The target is a DUF433 domain-containing protein from a Chloroflexota bacterium. The site is a mostly helical surface, with some adjoining loops, that mixes aromatic and charged side chains.

Target sequence: MAISRAEEQRRMKRHPGIVFRDGATGRRPALADGPQVWVLAELFRSEPLGSEHAIERAAQNVATFMELTHDQLRAAIRYYLEYPDEVDDWIRRNDEEADRAKAEWLRKQQLLHS

The binder is a nanobody, starting from this sequence: QVQLVESGGGLVQAGGSLRLSCAASGSILSSNPSGWYRQAPGKQRELVAAINPNGKLLYADSVKGRFTLSRDNAKNTVYLQMNSLKPEDTAVYYCNVIIERFYWGQGTQVTVSS

Predicted starting complex, target first:
């Protein structure tokens, strides 16, 4: 579900360091000087998150890997925690688009070699 | 277009080793974060290991000390050396690269028998 520009502005005020950028499949929240929120959330979801200590360690590892400050990563996490269904939906849509593109590529290879 | 080709999977006994390879076109693996995820039946796809352009590494806790990720920029290939394999490592292993979204390979099956 797309959100309005007015809602984007309200969210950016609530979440300093988050902006909305145009992407191939619509506007997406992103760090102002960094990657889209759902990219970071996907890296985060892959960590076992059973305690507050595990969450902090995962955040630190992701920040180091993506060469982000702790404040940048915390802004993305805070956004994700407020809008988890929306961000999870972006992750799901990215996976579906990748699956469709691969299926189309495979079909083209079969036609070219048949 | 992003094309990733995995190889090196197979059947191996517990305690054994395998080396997975992922080849890509151009310099996309040296210029972008890349690595390996895995998905076992009925489970979410999870991070195994990743490397960024500056050589910083990220490993899942469950594989630290057993798996080693490396990159050969001349061959535009990343490798996952998997040692001391356990039945719990059984999964389809996917190479990926992150260029504003996740791009995935077709996957390569790794089966570890007890």
């Amino acid at each position: 579900m797309a959100i309005s520009r007015a809602e984007e502005q309200r969210r950016m005020k609530r979440h300093p360091g988050i902006v909305f950028r145009d992407g191939a499949t619509g506007r997406r929240p992103a760090l102002a000087d960094g990657p889209q929120v759902w990219v970071l959330a996907e890296l985060f979801r892959s960590e076992p998150l059973g305690s507050e200590h595990a969450i902090e360690r995962a955040a630190q590892n992701v920040a180091t890997f993506m060469e982000l400050t702790h404040d940048q990563l915390r802004a993305a996490i805070r956004y994700y925690l407020e809008y988890p269904d929306e961000v999870d939906d972006w992750i799901r849509r990215n996976d579906e688009e990748a699956d469709r593109a691969k299926a189309e590529w495979l079909r083209k290879q079969q036609l070219l070699h048949s | 277009q992003v094309q990733l080709v995995e190889s090196g999977g197979g059947l191996v006994q517990a305690g054994g080793s395998l080396r997975l390879s992922c080849a890509a076109s151009g310099s996309i693996l040296s210029s972008n974060p890349s690595g390996w995820y895995r998905q076992a039946p009925g489970k979410q796809r999870e991070l195994v290991a990743a490397i960024n352009p500056n050589g910083k590494l990220l490993y899942a806790d469950s594989v630290k000390g057993r798996f080693t990720l490396s990159r050969d920029n001349a061959k535009n290939t990343v490798y996952l050396q998997m040692n001391s394999l356990k039945p719990e490592d059984t999964a389809v292993y996917y190479c990926n690269v992150i260029i504003e979204r996740f791009y995935w390979g077709q996957g390569t099956q790794v089966t570890v028998s007890s």

Numbering runs sequentially along each chain and follows no antibody scheme. Nothing here is measured experimentally: structures and binding effects are all computational predictions.

At the start, binder P33, A50, N52 and L58 gather around target F65. In CDR3, R101 and F102 lie against target W38 and its neighbors, while framework R45 and D61 form salt bridges to target D95 and R57. A script picks the edits, and each variant is built on and compared with the best design so far, the incumbent.

## Variant 1: A50S/F102L

Binder A50 rests on target F65, while F102 covers target W38, V39 and E42 and hydrogen-bonds to N94 through its backbone. Predicted affinity falls, and the pair is dropped. The variant has no reliable pose. Added polarity beside F65 or a changed CDR3 fit could be responsible.

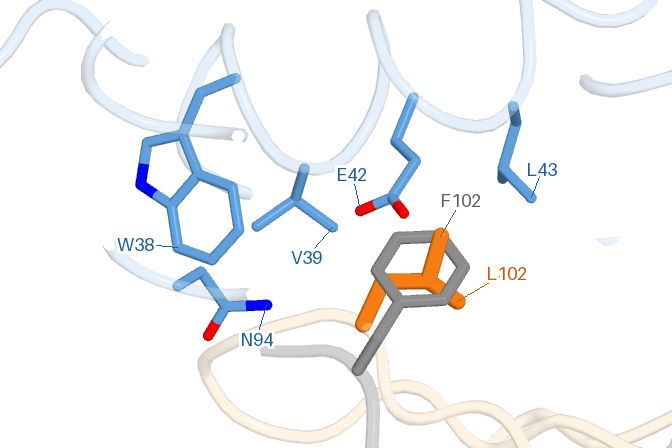
F102L beside target W38, V39 and E42, with the old side chain gray, the new one orange and target residues blue. Dashes in these pictures mark polar contacts in a single prediction; some don't hold up in repeat predictions, and the text doesn't count them.

## Variant 2: L58I/F102L

The same CDR3 edit now accompanies a change at L58, which lies against target N61 and F65. This pair ranks lower and is discarded. Its placement is uncertain. Isoleucine branches closer to the backbone and may fit less well, but neither edit is isolated.

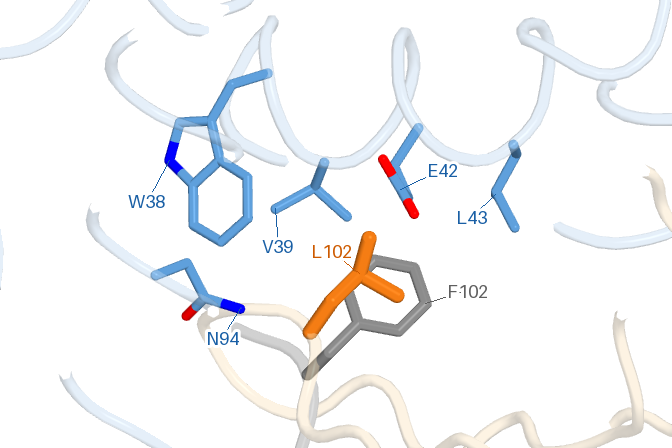
F102L with target W38, V39, E42, L43 and N94.

## Variant 3: I51R/L58P/F102I

Binder I51 only grazes target F65, L58 sits against it, and F102 covers target W38. The calculation disfavors the trio, so the starting design stays. No dependable pose emerges. A charge and a proline might disturb the strands around CDR2, though the CDR3 edit could also contribute.

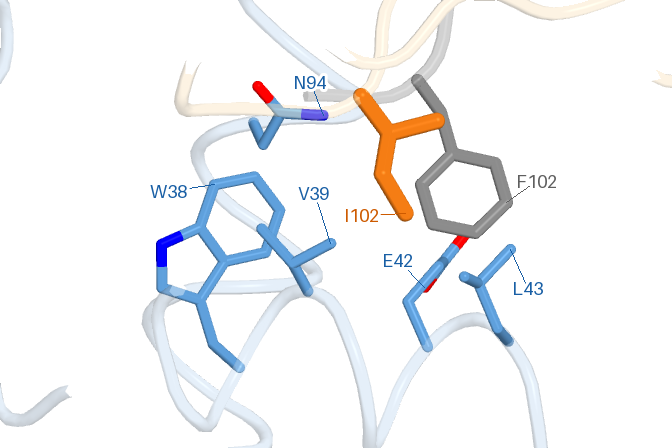
F102I near target W38, V39, E42 and N94.

## Variant 4: N54K

In CDR2, N54 hydrogen-bonds to target E67. Lysine is predicted to strengthen binding, and this becomes the incumbent. K54 lies along E67 and forms a salt bridge with it, while framework Y37 gains a hydrogen bond to the backbone of target E42. Pairing the carboxylate with a long, positive side chain is the likely benefit.

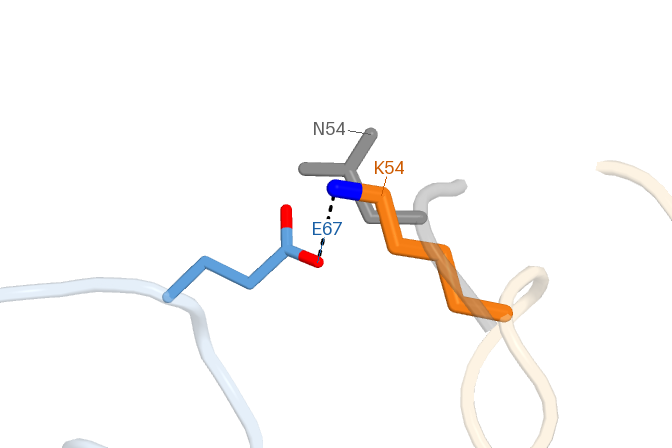
N54K next to target E67.

## Variant 5: N52V/K56Y

Binder N52 both leans on target F65 and hydrogen-bonds to its backbone, whereas K56 just brushes that residue. Predicted affinity falls sharply, and neither edit is kept. The pose is unresolved, but valine cannot make a side-chain hydrogen bond. The bulky tyrosine may carry its own cost.

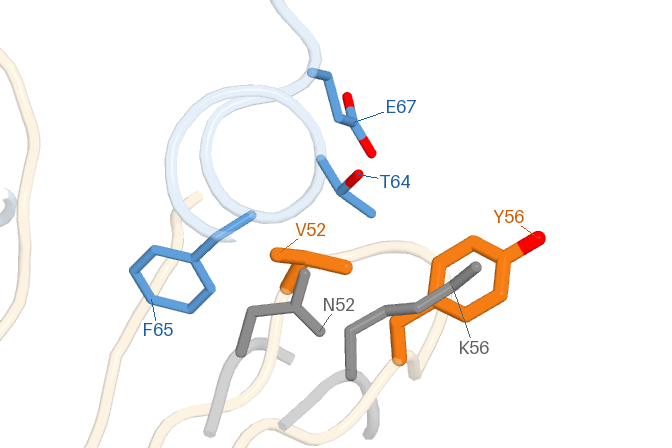
N52V/K56Y beside target T64, F65 and E67.

## Variant 6: N52Q

This edit lengthens the amide side chain that meets the backbone of target F65. The variant ranks lower, so N52 stays. There is no trustworthy pose to inspect, though the extra methylene plausibly puts the amide out of position for that hydrogen bond.

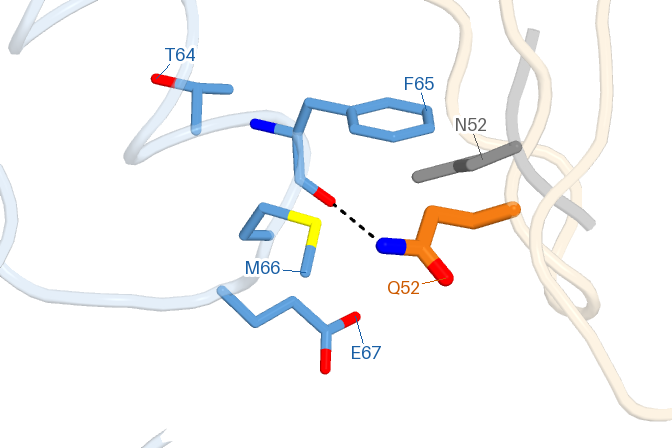
N52Q alongside target T64, F65, M66 and E67.

## Variant 7: I51P

Binder I51 makes only glancing contact with target F65. Proline is strongly disfavored by the calculation and is rejected. The binder cannot be placed reliably. Since proline removes a backbone NH and restricts the chain, it may distort the strand carrying A50 and N52.

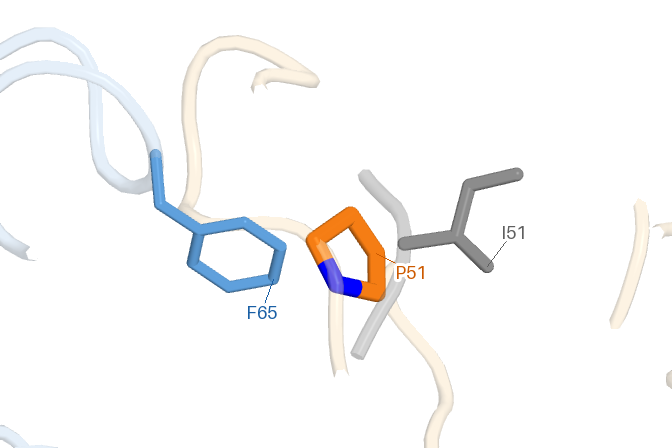
I51P near target F65, with the variant overlaid on the earlier pose.

## Variant 8: P53E

P53 in CDR2 has no consistent partner on the target. Predicted affinity is essentially unchanged, and the incumbent stays. Glutamate finds no lasting contact either, which fits a side chain outside the interface.

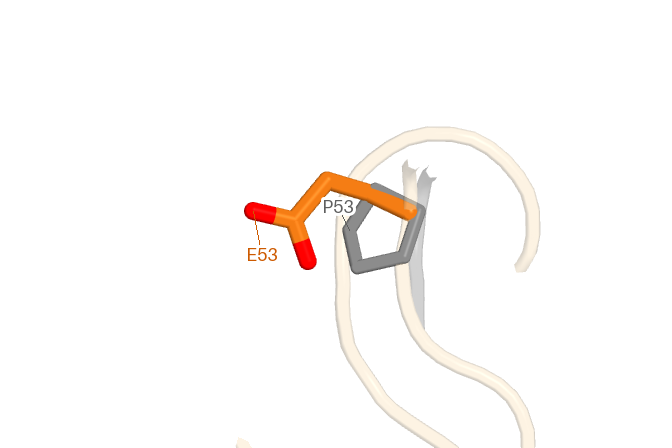
P53E, with no target residue close enough to draw.

## Variant 9: L58D

Binder L58, against target N61 and F65, now changes alone. Aspartate is predicted to weaken binding and is not kept. Although the pose is uncertain, a short, charged group would probably lose hydrophobic packing and be costly to bury beside an aromatic ring.

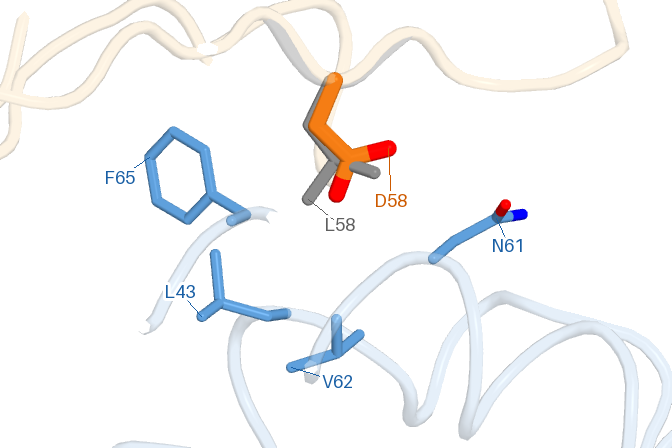
L58D overlaid on the earlier pose, with target L43, N61, V62 and F65.

## Variant 10: A50I

The methyl group of binder A50 meets target F65. With isoleucine, the design ranks far lower, so alanine remains. No convincing pose results. The likely problem is crowding, as a branched side chain could take space that the target's ring needs.

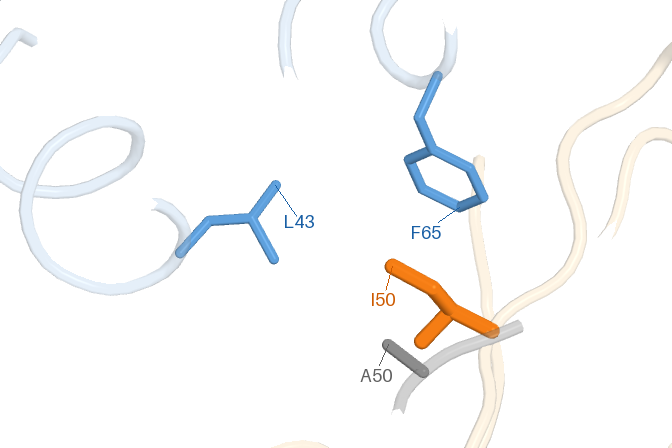
A50I beside target L43 and F65.

## Variant 11: L57F

L57 in CDR2 makes no regular target contact. Predicted affinity rises, and F57 joins the incumbent. The new ring only skims target F65, and binder R45 now sits near target R45, a pairing of like charges. These contacts do not explain the gain.

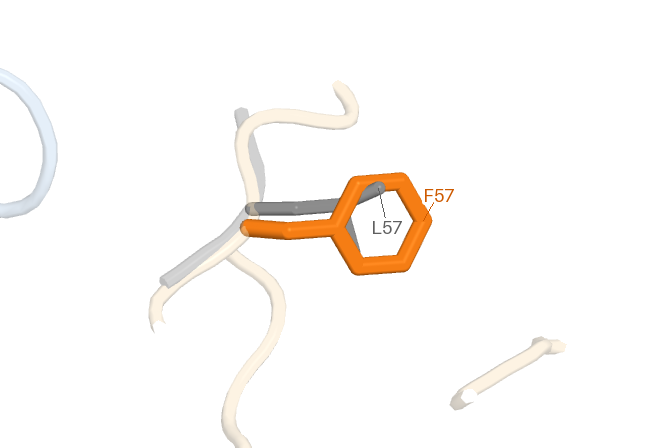
L57F, with no target residue within drawing range.

## Variant 12: S31E/P33I

In CDR1, S31 has no stable target contact and P33 touches target F65. The calculation disfavors the pair, leaving the incumbent in place. I33 reaches target F65 and M66, while E31 finds no partner. Binder Q44 loses its contact with target R45, and binder D61 its salt bridge to target R57. Those losses may outweigh the added packing.

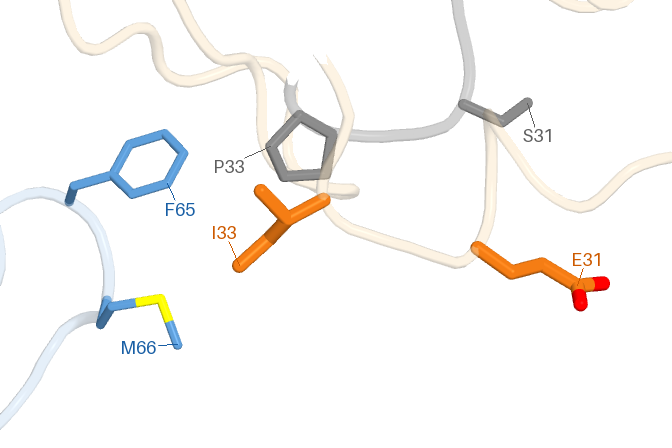
S31E/P33I with target F65 and M66.

## Variant 13: P33I/E100D/F102P

Binder P33 touches target F65, E100 has no regular partner, and F102 covers target W38, V39 and E42. The combination ranks higher, and all three edits carry forward.

The pose shifts. I33 now meets target L43, F65 and M66, D100 reaches target A24, and P102 rests on target W38 and N94. Framework Y37 gains contact with target R45, while framework E46 touches target S46 and hydrogen-bonds to the E47 backbone. Binder Q44 leaves target R45, and binder R45 loses salt bridges to target E42 and D95. Broader packing may more than repay those losses, but no single edit can take the credit.

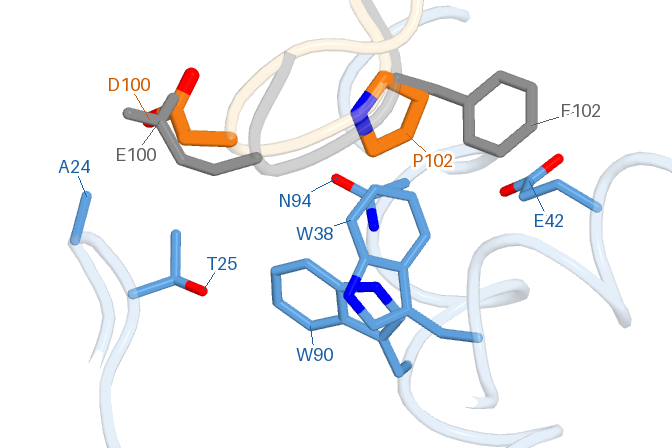
E100D/F102P near target A24, W38 and N94, with the old binder overlaid on the new pose.

## Variant 14: I51G/K56R/D100T

Binder I51 and K56 lightly touch target F65, and D100 lies against target A24. These edits are predicted to weaken binding greatly and are dropped. No clear pose emerges. Together with I51P, the result suggests that I51 supports the shape of CDR2, although the other edits may share the blame.

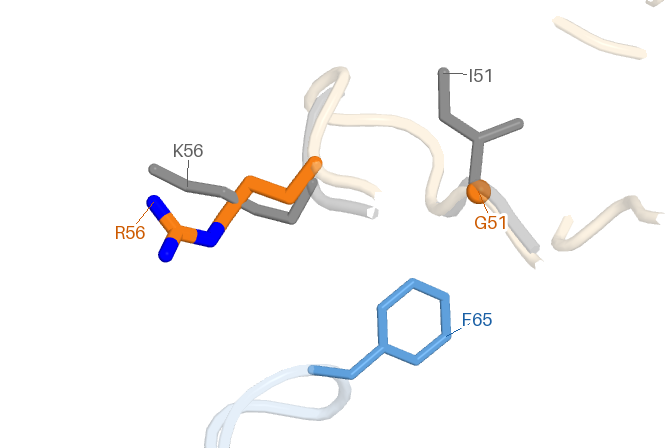
I51G/K56R near target F65, with the variant overlaid on the earlier pose.

## Variant 15: P53E

This edit returns on the newer incumbent, where P53 still lacks a target partner. Predicted affinity falls, so it is not adopted. E53 makes no lasting contact. Binder R45 regains its salt bridge to target D95, but binder Y37 and E46 lose contacts with target R45 and E47, respectively. The cost may come indirectly, from how the framework sits.

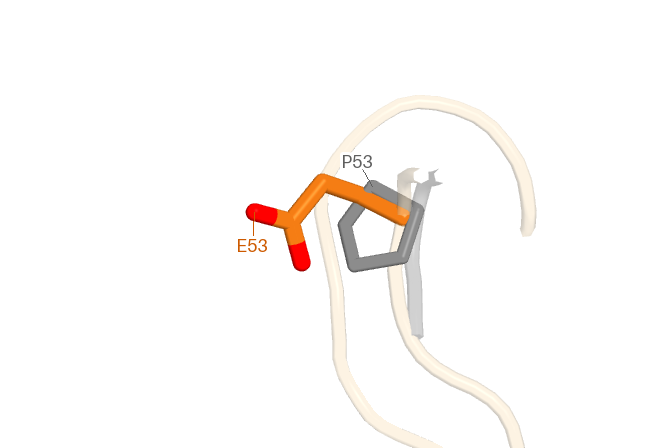
P53E with the old binder overlaid on the new pose and no target residue near enough to draw.

## Variant 16: N32H

N32 in CDR1 does not consistently touch the target. The variant ranks about level with the incumbent, which is retained. Histidine also finds no regular partner, so it presumably changes little at the interface.

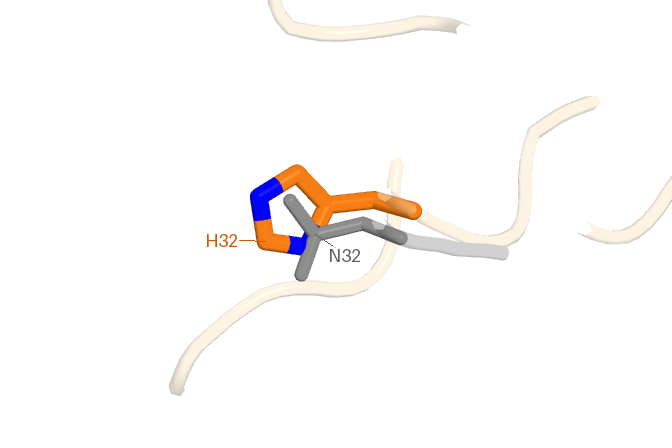
N32H, with no target residue close enough to show.

## Variant 17: R101K

In CDR3, R101 lies against target W90 and forms a salt bridge with target E97. Predicted affinity holds about steady, and arginine stays. Lysine keeps the salt bridge without the W90 contact, suggesting that charge matters more here than the exact side chain.

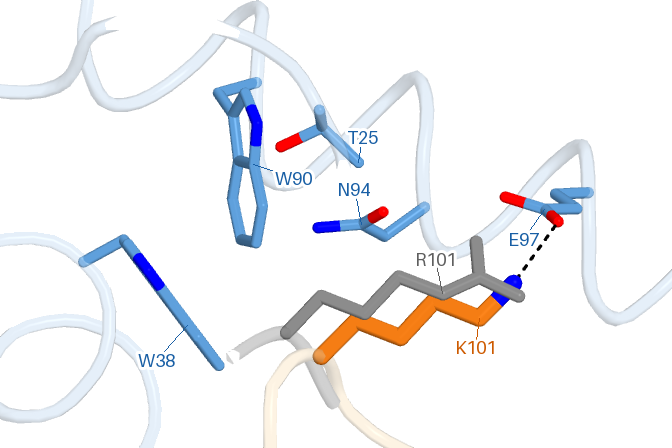
R101K among target W38, W90, N94 and E97.

## Variant 18: N32H/P53E

Neither N32 nor P53 of the binder has a persistent target contact. The pair is favored by the calculation and becomes the incumbent. H32 and E53 still have no regular partners, but framework Y94 gains a hydrogen bond to target K102. Neither edit helps alone, so an indirect, joint effect is possible, though the contacts do not show how it would arise.

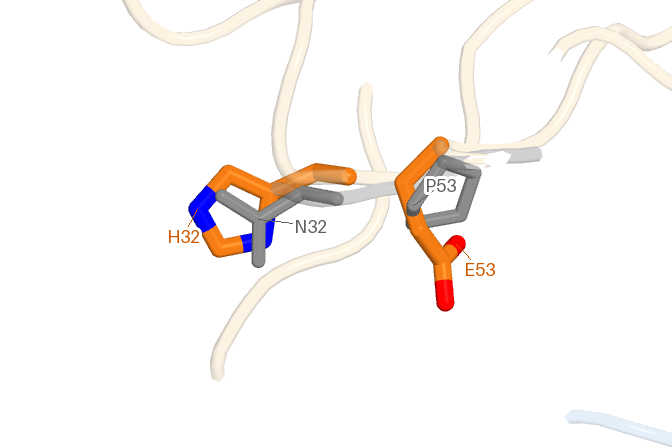
N32H/P53E, with no target residue within drawing range.

## Variant 19: L58M/P102L

Binder L58 nestles among target L43, N61, V62 and F65, while P102 meets target W38 and N94. Predicted affinity falls steeply, and both edits are rejected. M58 keeps the same neighbors, and L102 adds target E42. However, binder K54 loses its packing against target E67, and R101 loses both target W90 and a hydrogen bond to target N94. The new side chains may unsettle nearby interactions, but their effects cannot be separated.

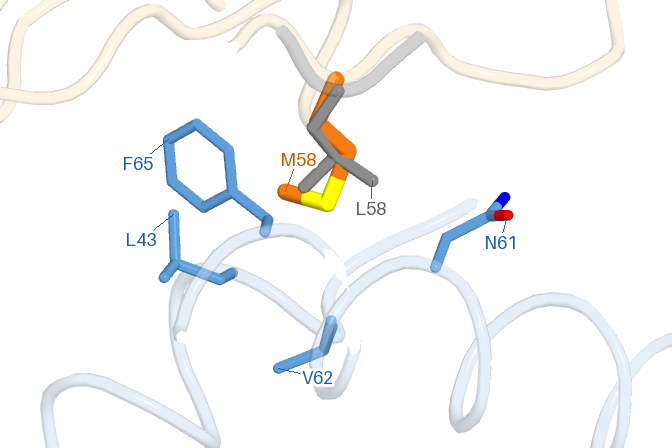
L58M among target L43, N61, V62 and F65.

## What this target wants

Variant 18 is the overall best and ranks far higher than the start, with a confidently predicted interface. It carries N32H/P33I/P53E/N54K/L57F/E100D/F102P.

Final sequence: QVQLVESGGGLVQAGGSLRLSCAASGSILSSHISGWYRQAPGKQRELVAAINEKGKFLYADSVKGRFTLSRDNAKNTVYLQMNSLKPEDTAVYYCNVIIDRPYWGQGTQVTVSS

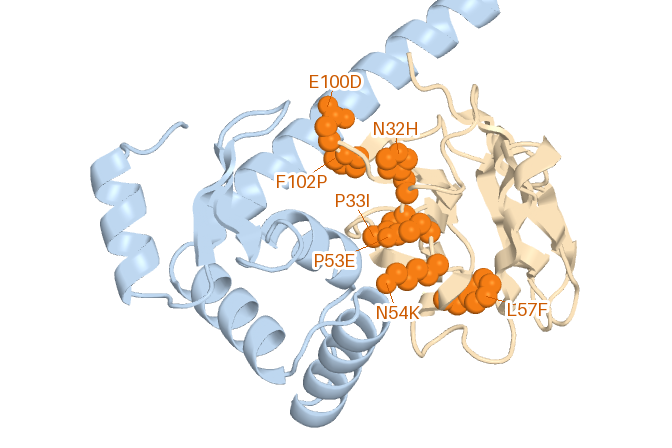
The whole final complex, with the target pale blue, the binder pale orange and side chains that differ from the start as orange spheres.

The predictions favor a close-fitting, mostly hydrophobic pocket around target F65: a small alanine at binder position 50, leucine at 58, and asparagine at 52 to reach the target backbone. Isoleucine at 33 extends this surface to target L43 and M66, though it is favored only alongside D100 and P102.

Around that pocket, they favor complementary charges, with binder K54 and K56 facing target E67, binder D61 facing target R57, and binder R45 facing target D99. In CDR3, nonpolar I98 and P102 cover target W38, and position 101 accepts arginine or lysine. The framework also contributes, with Y37 and residues 43 to 47 along target E42 and R45 to E47, and with Y94 and Q106 at target K102.

The calculations argue against bulk at binder position 50, proline at 51, a longer amide at 52 and aspartate at 58. Every combination with leucine or isoleucine at 102 also ranks lower. Away from the interface, they favor H32 and E53 only as a pair.